The target is a DNA-binding transcriptional regulator of the MarR family, from Bacillota.

Target sequence: MKADNTISKISRIKEYTNKLIVEELINRGYNGLAPSHGDIIAALLKKGEMTKTEISNSICRDRSTVTVLVRKLNELGYLSTRTNEEDSRYSMVFLTEKGKELKEDFIEISEKLYSIQYIGMTEEQIKSFKDGLEMVYDNFKKNNL

Starting binder sequence, the first parent: QVSLKRVMAAFGGISSDDFNELLEEEAELRGGKVLSREEYKEILEKFVEDVGKELQSDDPEANKVLAKVKELMLANAEEFYQEYLAKQ

Predicted structure:
């Protein structure tokens, strides 16, 4: 049996980053947003329109979870949906003007996270970490997850 | 008659259209074929459990209502499957 706390550390890191994100959102007047709401907004700011499956893959959350998160953001007026022109069975999710106004705040929050996340690491170490993390994620995703 | 739309609305106000879109995506992953009864029920069960976890709150009375709605969704899975088949 291997004594390895890597998964526990990943879980704890997620808790720390979630707490920071929530605090930053509240401090900027965005009460009621969870970190996963922020992840959706950030993905849409970067990619524009997305299906819920694309959002699910982008933020690494189950499709059913994305359904709930998108509904909340729609209720708050940050995003909306429209029928996919290429396949009317699917909806495209996009930011409203209210949602797009978060861009500068989200850039600032991201920069704050980045300023903490990689302290003391070289560029080579950062790349190795990201590559290794991606491989571990893919291993679990491919093996029934 | 119990409909998916009515029960889904009681499940945190979630649209049955969102669940139907999930079913289309799952069918596409399986080659675009009409989902079997077993596949449909499995997808519904996972959806109910995953979304149910996201809807839980600190209010124990709200959580009791949530639990009853989850039971209702699963108990009516066959009727929902028949609605699904009728739309194919």
């Amino acid at each position: 049996m291997k004594a390895d706390n890597t998964i526990s550390k990943i879980s704890r890191i997620k808790e720390y980053t979630n707490k920071l994100i929530v605090e930053e959102l509240i401090n900027r007047g965005y009460n009621g947003l969870a970190p996963s709401h922020g992840d959706i907004i950030a993905a849409l700011l970067k990619k524009g329109e997305m299906t819920k499956t694309e959002i699910s893959n982008s933020i690494c959350r189950d499709r059913s979870t994305v359904t709930v998160l998108v509904r909340k953001l729609n209720e708050l007026g940050y995003l909306s949906t429209r029928t996919n022109e290429e396949d009317s069975r699917y909806s495209m999710v996009f930011l409203t003007e209210k949602g797009k106004e978060l861009k500068e705040d989200f850039i600032e929050i991201s920069e704050k996270l980045y300023s903490i996340q990689y302290i003391g690491m070289t560029e080579e170490q950062i790349k190795s970490f990201k590559d290794g993390l991606e491989m571990v994620y893919d291993n679990f995703k491919k093996n029934n997850l | 008659q119990v409909s998916l739309k009515r029960v889904m609305a009681a499940f945190g106000g979630i649209s049955s259209d969102d669940f139907n879109e999930l079913l289309e995506e799952e069918a596409e992953l399986r080659g675009g074929k009409v989902l079997s009864r077993e596949e449909y029920k499995e997808i519904l069960e996972k959806f109910v459990e995953d979304v149910g976890k996201e809807l839980q709150s600190d209010d124990p009375e709200a959580n009791k209502v949530l639990a009853k709605v989850k039971e209702l969704m699963l108990a009516n899975a066959e009727e929902f499957y028949q609605e699904y088949l009728a739309k194919q």

Structures and outcomes alike are computed here: the binding labels say how good an interface is predicted to be, and no experiment stands behind them.

The first round makes two substitutions in the binder, I to L at position 14 and D to L at position 18. Relative to the parent sequence, the pair is predicted to weaken the association with the target by a wide margin, so the parent stays. I14 sits in a loop and only lightly contacts the target's T67, V68 and R71. D18, on helix 2, forms a salt bridge with the target's K52 and packs against its T67. The variant has no reliably predicted placement, so its new contacts can't be read. Leucine has no charge to offer K52, which may be part of the loss, though the two substitutions aren't separated.

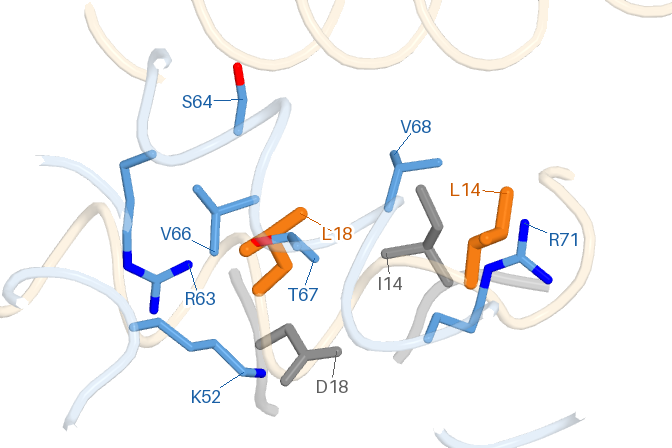
I to L at position 14 and D to L at position 18, with the variant laid onto the earlier design's pose: old side chains gray, new ones orange, and target residues including K52, T67, V68 and R71 blue. The close-ups each come from a single predicted structure, whose polar contacts are dashed; the text goes by what most predictions agree on, which may be fewer bonds.

The second round substitutes E to M at position 54, on helix 3. For this entry, binding is predicted to deteriorate relative to the parent sequence, which is kept. E54 forms a salt bridge with the target's R61 and packs on its T65 and V68. Again the model doesn't settle on a trustworthy pose. Methionine could still offer bulk but not charge, so the lost pairing with R61 is a plausible cause.

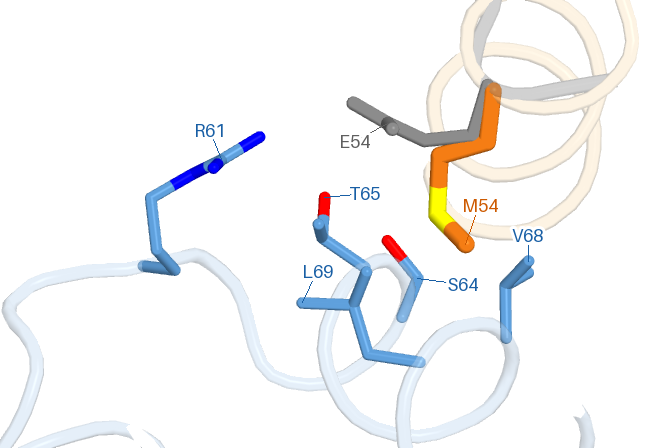
E to M at position 54, with the variant laid onto the earlier design's pose, near the target's R61, T65 and V68.

The third round returns to position 18 with a single substitution, D to S. As a result, affinity is predicted to decrease, and the parent is unchanged. The parent's D18 has the salt bridge with the target's K52 and the packing on T67 described above; the serine variant has no dependable pose to compare. Serine is polar but uncharged, which suggests that polarity alone is a poor substitute for a negative charge facing K52.

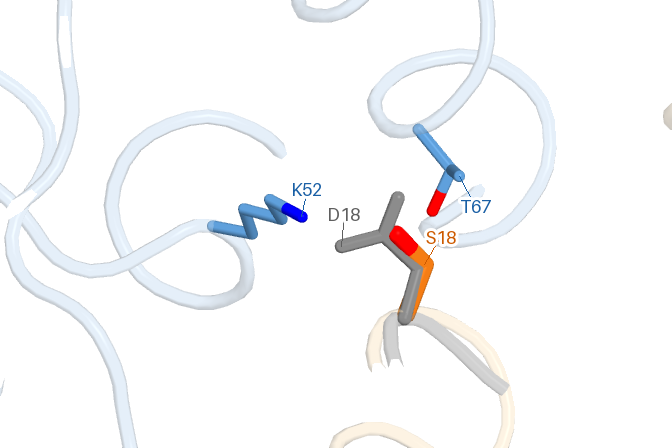
D to S at position 18, with the variant laid onto the earlier design's pose, near the target's K52 and T67.

The fourth round substitutes E to D at position 28, on helix 2. The effect on binding is predicted to be favorable, and D28 is carried into the parent sequence. E28 makes only slight contact with the target's R89 and Y90. D28 forms a salt bridge with R89 and a hydrogen bond with Y90. Elsewhere, the binder's E21 gains a hydrogen bond to the target's S91, and D50 now packs on S64. The charge is the same in both residues, so the shorter side chain probably just fits this spot better.

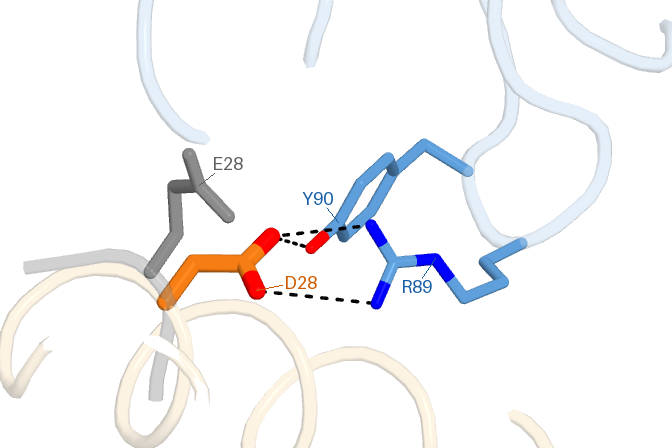
E to D at position 28, near the target's R89 and Y90.

The fifth round pairs L to W at position 22, on helix 2, with F to L at position 47, on helix 3. Relative to the parent sequence, the pair is predicted to weaken the association with the target, and neither is kept. L22 packs on the target's R63; W22 does too, and adds S64. F47 packs on S64, while L47 only grazes it. The thinner contact at 47 may outweigh the gain at 22, but the round can't assign blame.

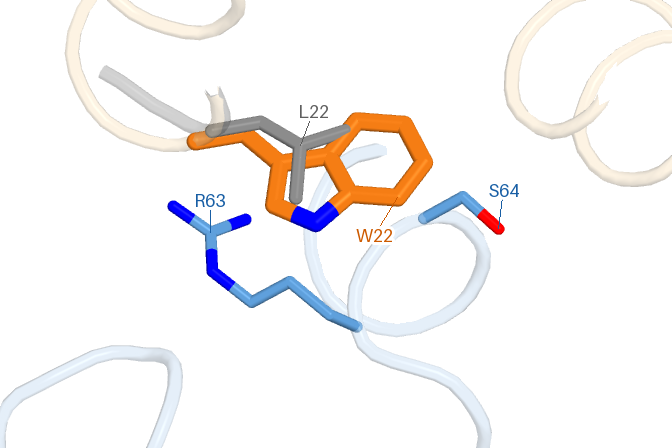
L to W at position 22, near the target's R63 and S64.

The sixth round substitutes E to R at both position 24 and position 54. Binding is predicted to deteriorate sharply relative to the parent sequence, which stands. E24, on helix 2, forms a salt bridge with the target's R89, packs on R89 and Y90, and hydrogen-bonds to Y90 through its own backbone. E54 pairs with R61. No credible pose emerges for the variant. Both substitutions put a positive charge where the parent meets an arginine, so repulsion is a likely contributor.

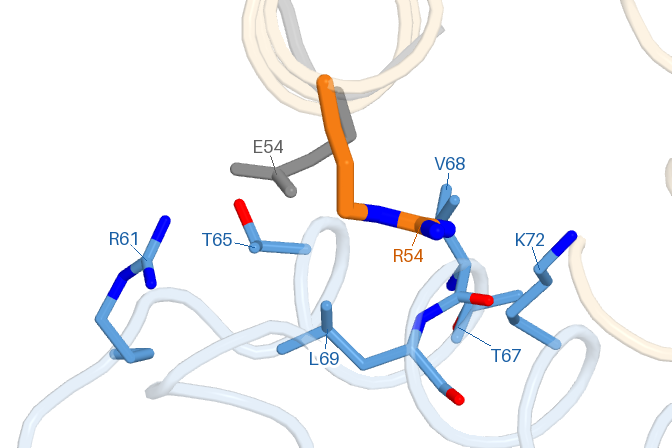
E to R at position 54, with the variant laid onto the earlier design's pose, near the target's R61, T65 and V68.

The seventh round substitutes E to Y at position 21, on helix 2. As a result, affinity is predicted to decrease, and E21 remains. E21 packs on the target's Y90 and hydrogen-bonds to S91, including its backbone. In the variant the whole binder is placed differently, and Y21 packs on R61 instead. Tyrosine lacks the glutamate's charge, which may matter on so basic a surface, but the contacts don't show why the pose shifts.

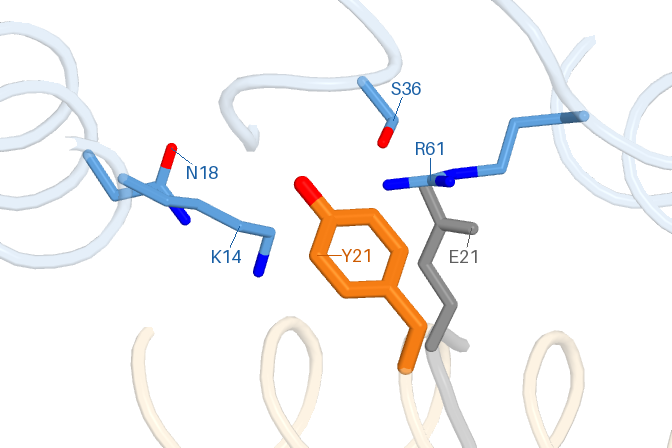
E to Y at position 21, with the old binder laid onto the new pose, near the target's K14, N18, S36 and R61.

The eighth round substitutes E to W at position 25, on helix 2. The effect on binding is predicted to be detrimental, and the parent keeps E25. E25 hydrogen-bonds to the target's T53, forms a salt bridge with R63, and packs on R63 and Y90. W25 keeps the hydrogen bond and the packing on R63 and adds packing on T53, but loses the salt bridge and the contact with Y90. In this context, the added aromatic bulk seems not to repay those losses.

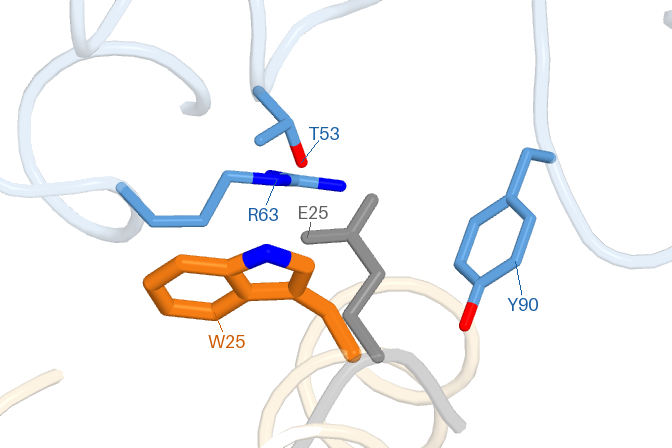
E to W at position 25, near the target's T53, R63 and Y90.

The ninth round substitutes E to A at position 24. Relative to the parent sequence, this is not predicted to alter the association with the target appreciably, and the parent is retained. The salt bridge with the target's R89 and the backbone hydrogen bond to Y90 disappear, yet A24 still packs on both residues. The parent's D28 also pairs with R89, which may make the charge at 24 expendable.

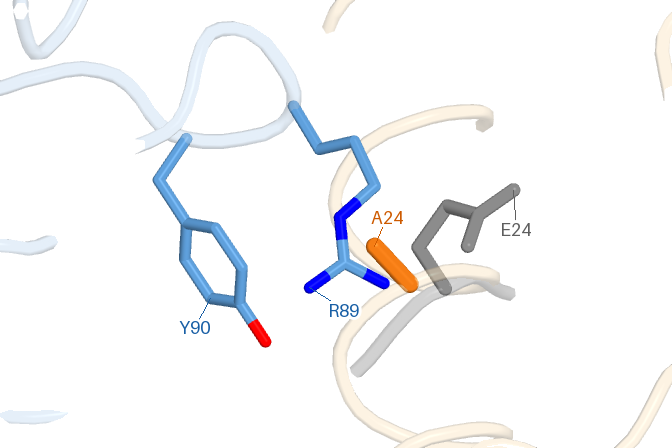
E to A at position 24, near the target's R89 and Y90.

The tenth round pairs F to I at position 47 with E to L at position 54. Binding is predicted to deteriorate relative to the parent sequence, which is unchanged. I47 still packs on the target's S64, and L54 still packs on T65 and V68, but the salt bridge with R61 is gone. The binder's D18 gains a salt bridge with R71, while G12 loses a backbone hydrogen bond to R71 and D50 its packing on S64. The missing charge at 54 is a reasonable suspect, since the greasy contacts there survive.

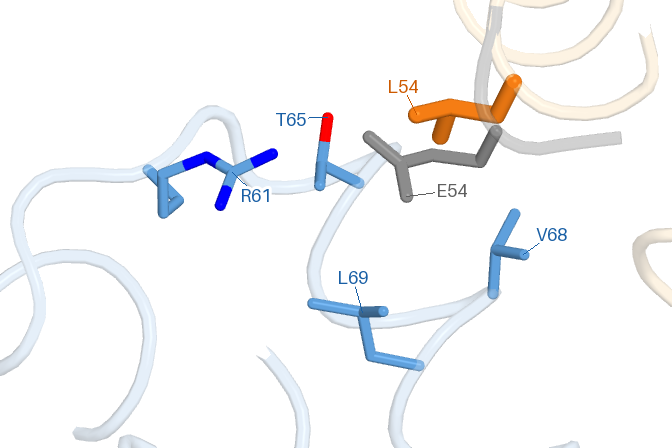
E to L at position 54, near the target's R61, T65, V68 and L69.

The eleventh round pairs L to F at position 22 with E to A at position 24. As a result, affinity is predicted to increase, and both substitutions enter the parent sequence. F22 packs on the target's R63 and also S64; A24 packs on R89. Around them, I14 packs on R71, E25 gains a backbone hydrogen bond to Y90, and E26 a salt bridge with R63, while K46 loses its salt bridge with D62 and F47 its packing on S64. Since E to A at 24 is neutral by itself, the larger aromatic at 22 probably contributes, alone or in combination.

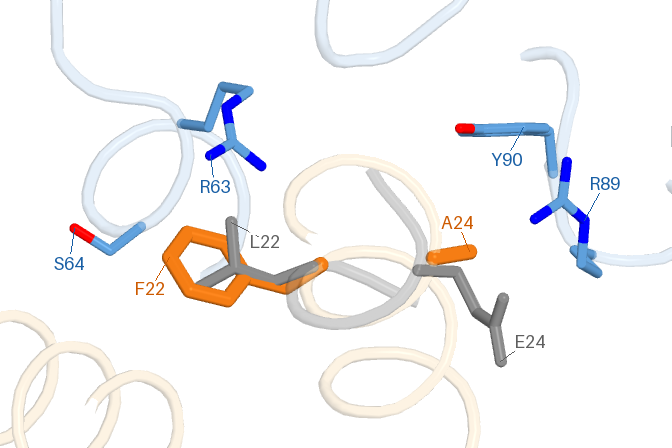
L to F at position 22 and E to A at position 24, near the target's R63, S64, R89 and Y90.

The twelfth round pairs S to A at position 16, on helix 2, with D to N at position 50, on helix 3. The effect on binding is predicted to be neutral, and neither is adopted. Position 16 has no steady contact with the target before or after. D50 hydrogen-bonds to and packs on the target's S64, with the like-charged D62 close by; N50 keeps the hydrogen bond but not the packing. Easing the charge clash may offset that small loss.

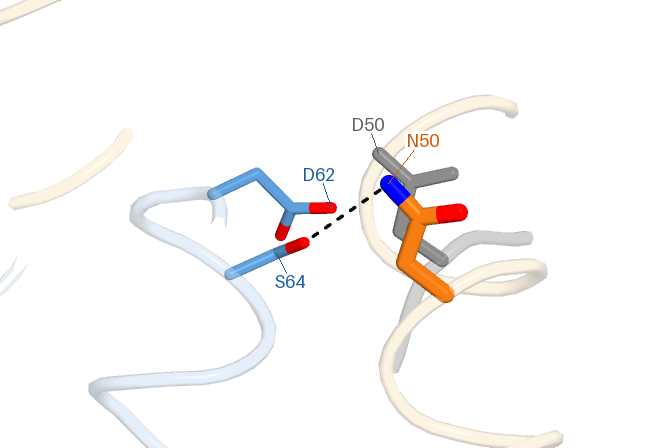
D to N at position 50, near the target's D62 and S64.

The thirteenth round pairs E to D at position 21 with E to K at position 25. Relative to the parent sequence, the pair is predicted to weaken the association with the target severely, and both glutamates stay. E21 forms a salt bridge with the target's K52, packs on Y90 and S91, and hydrogen-bonds to S91. E25 forms one with R63. The variant's pose is too uncertain to read. Lysine at 25 would bring positive charge toward R63, a likely problem, though the shorter acid at 21 could also contribute.

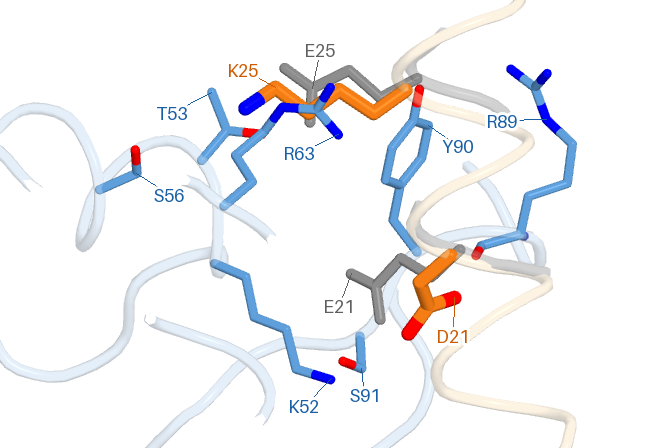
E to D at position 21 and E to K at position 25, with the variant laid onto the earlier design's pose, near the target's K52, T53, R63, Y90 and S91.

The fourteenth round pairs E to W at position 25 with V to P at position 34, in a loop. Binding is predicted to improve greatly relative to the parent sequence, and both substitutions are carried forward. W25 keeps the hydrogen bond to the target's T53, the packing on R63 and Y90, and the backbone hydrogen bond to Y90. It gives up the salt bridge with R63, but the binder's E21 now forms one. D18 gains a salt bridge with R71 and K46 one with D62, while some contacts of G12, I14 and D18 fade. The same tryptophan failed earlier, when it lost Y90, so its value seems to depend on context. Position 34 doesn't steadily touch the target, and its share is unknown.

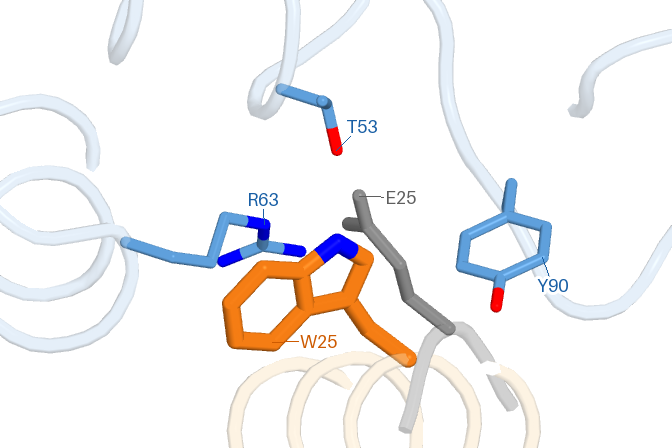
E to W at position 25, near the target's T53, R63 and Y90.

The fifteenth round pairs I to V at position 14 with S to E at position 15, both in a loop. As a result, affinity is predicted to decrease, and the parent is kept. I14 packs on the target's T67 and V68; V14 touches them only lightly. E15 gains a salt bridge with R71, and D18 and A24 gain packing, but K46 loses its salt bridge with D62. The smaller valine may fill the site less well, and an extra charge pair evidently doesn't compensate.

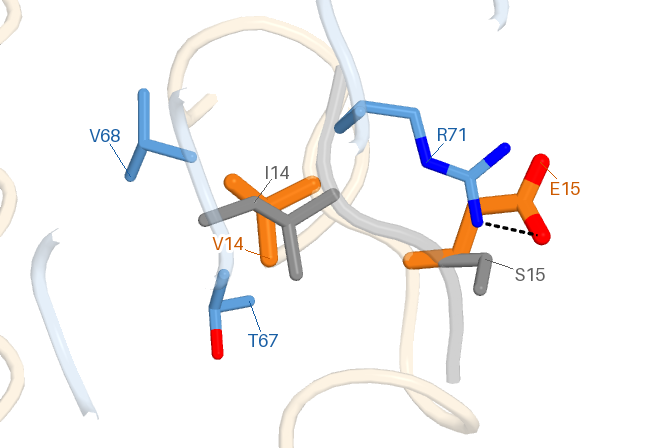
I to V at position 14 and S to E at position 15, near the target's T67, V68 and R71.

The sixteenth round pairs A to H at position 24 with D to L at position 50. The effect on binding is predicted to be strongly detrimental, and the parent stands. H24 keeps the contacts of A24 and adds packing on the target's Y90. L50 still packs on S64 but loses the hydrogen bond. K46 also loses its salt bridge with D62, and F47 its packing on T67. Leucine can't replace the polar contact at 50, a plausible part of the loss.

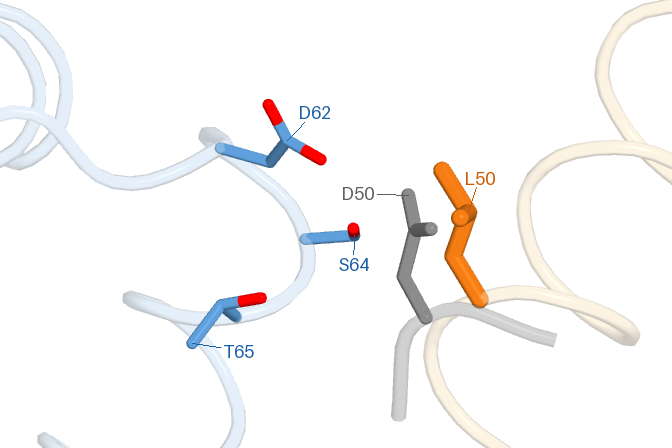
D to L at position 50, near the target's D62, S64 and T65.

The best design overall is therefore the parent from the fourteenth round, predicted to be far better than the start. It carries F22, A24, W25, D28 and P34.

Final binder sequence: QVSLKRVMAAFGGISSDDFNEFLAWEADLRGGKPLSREEYKEILEKFVEDVGKELQSDDPEANKVLAKVKELMLANAEEFYQEYLAKQ

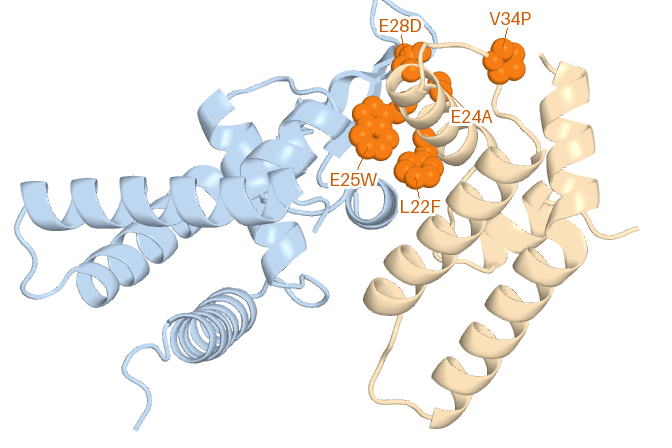
The whole complex, with the target pale blue, the binder pale orange, and the side chains that differ from the start shown as orange spheres.

Taken together, the predictions favor a binder that meets this basic surface with well-placed acids. Position 18 wants aspartate for the target's K52 and R71, position 21 glutamate for K52, R63 and S91, and position 54 glutamate for R61; every replacement tried at these three falls in a losing round, alone or in company. Position 28 prefers aspartate to glutamate, facing R89 and Y90. Between the acids, aromatic residues help: phenylalanine at 22 on R63 and S64, and tryptophan at 25 on R63 and Y90, though the tryptophan pays off only in the later background and alongside proline at 34. Position 24 tolerates a small alanine. Isoleucine at 14 and phenylalanine at 47 look worth keeping, but their replacements were only tried in pairs. Position 50 appears to need a polar side chain for S64, with aspartate and asparagine about equal. What to avoid is positive charge near the target's arginines, and greasy side chains that take the place of a salt bridge or hydrogen bond without restoring what it did.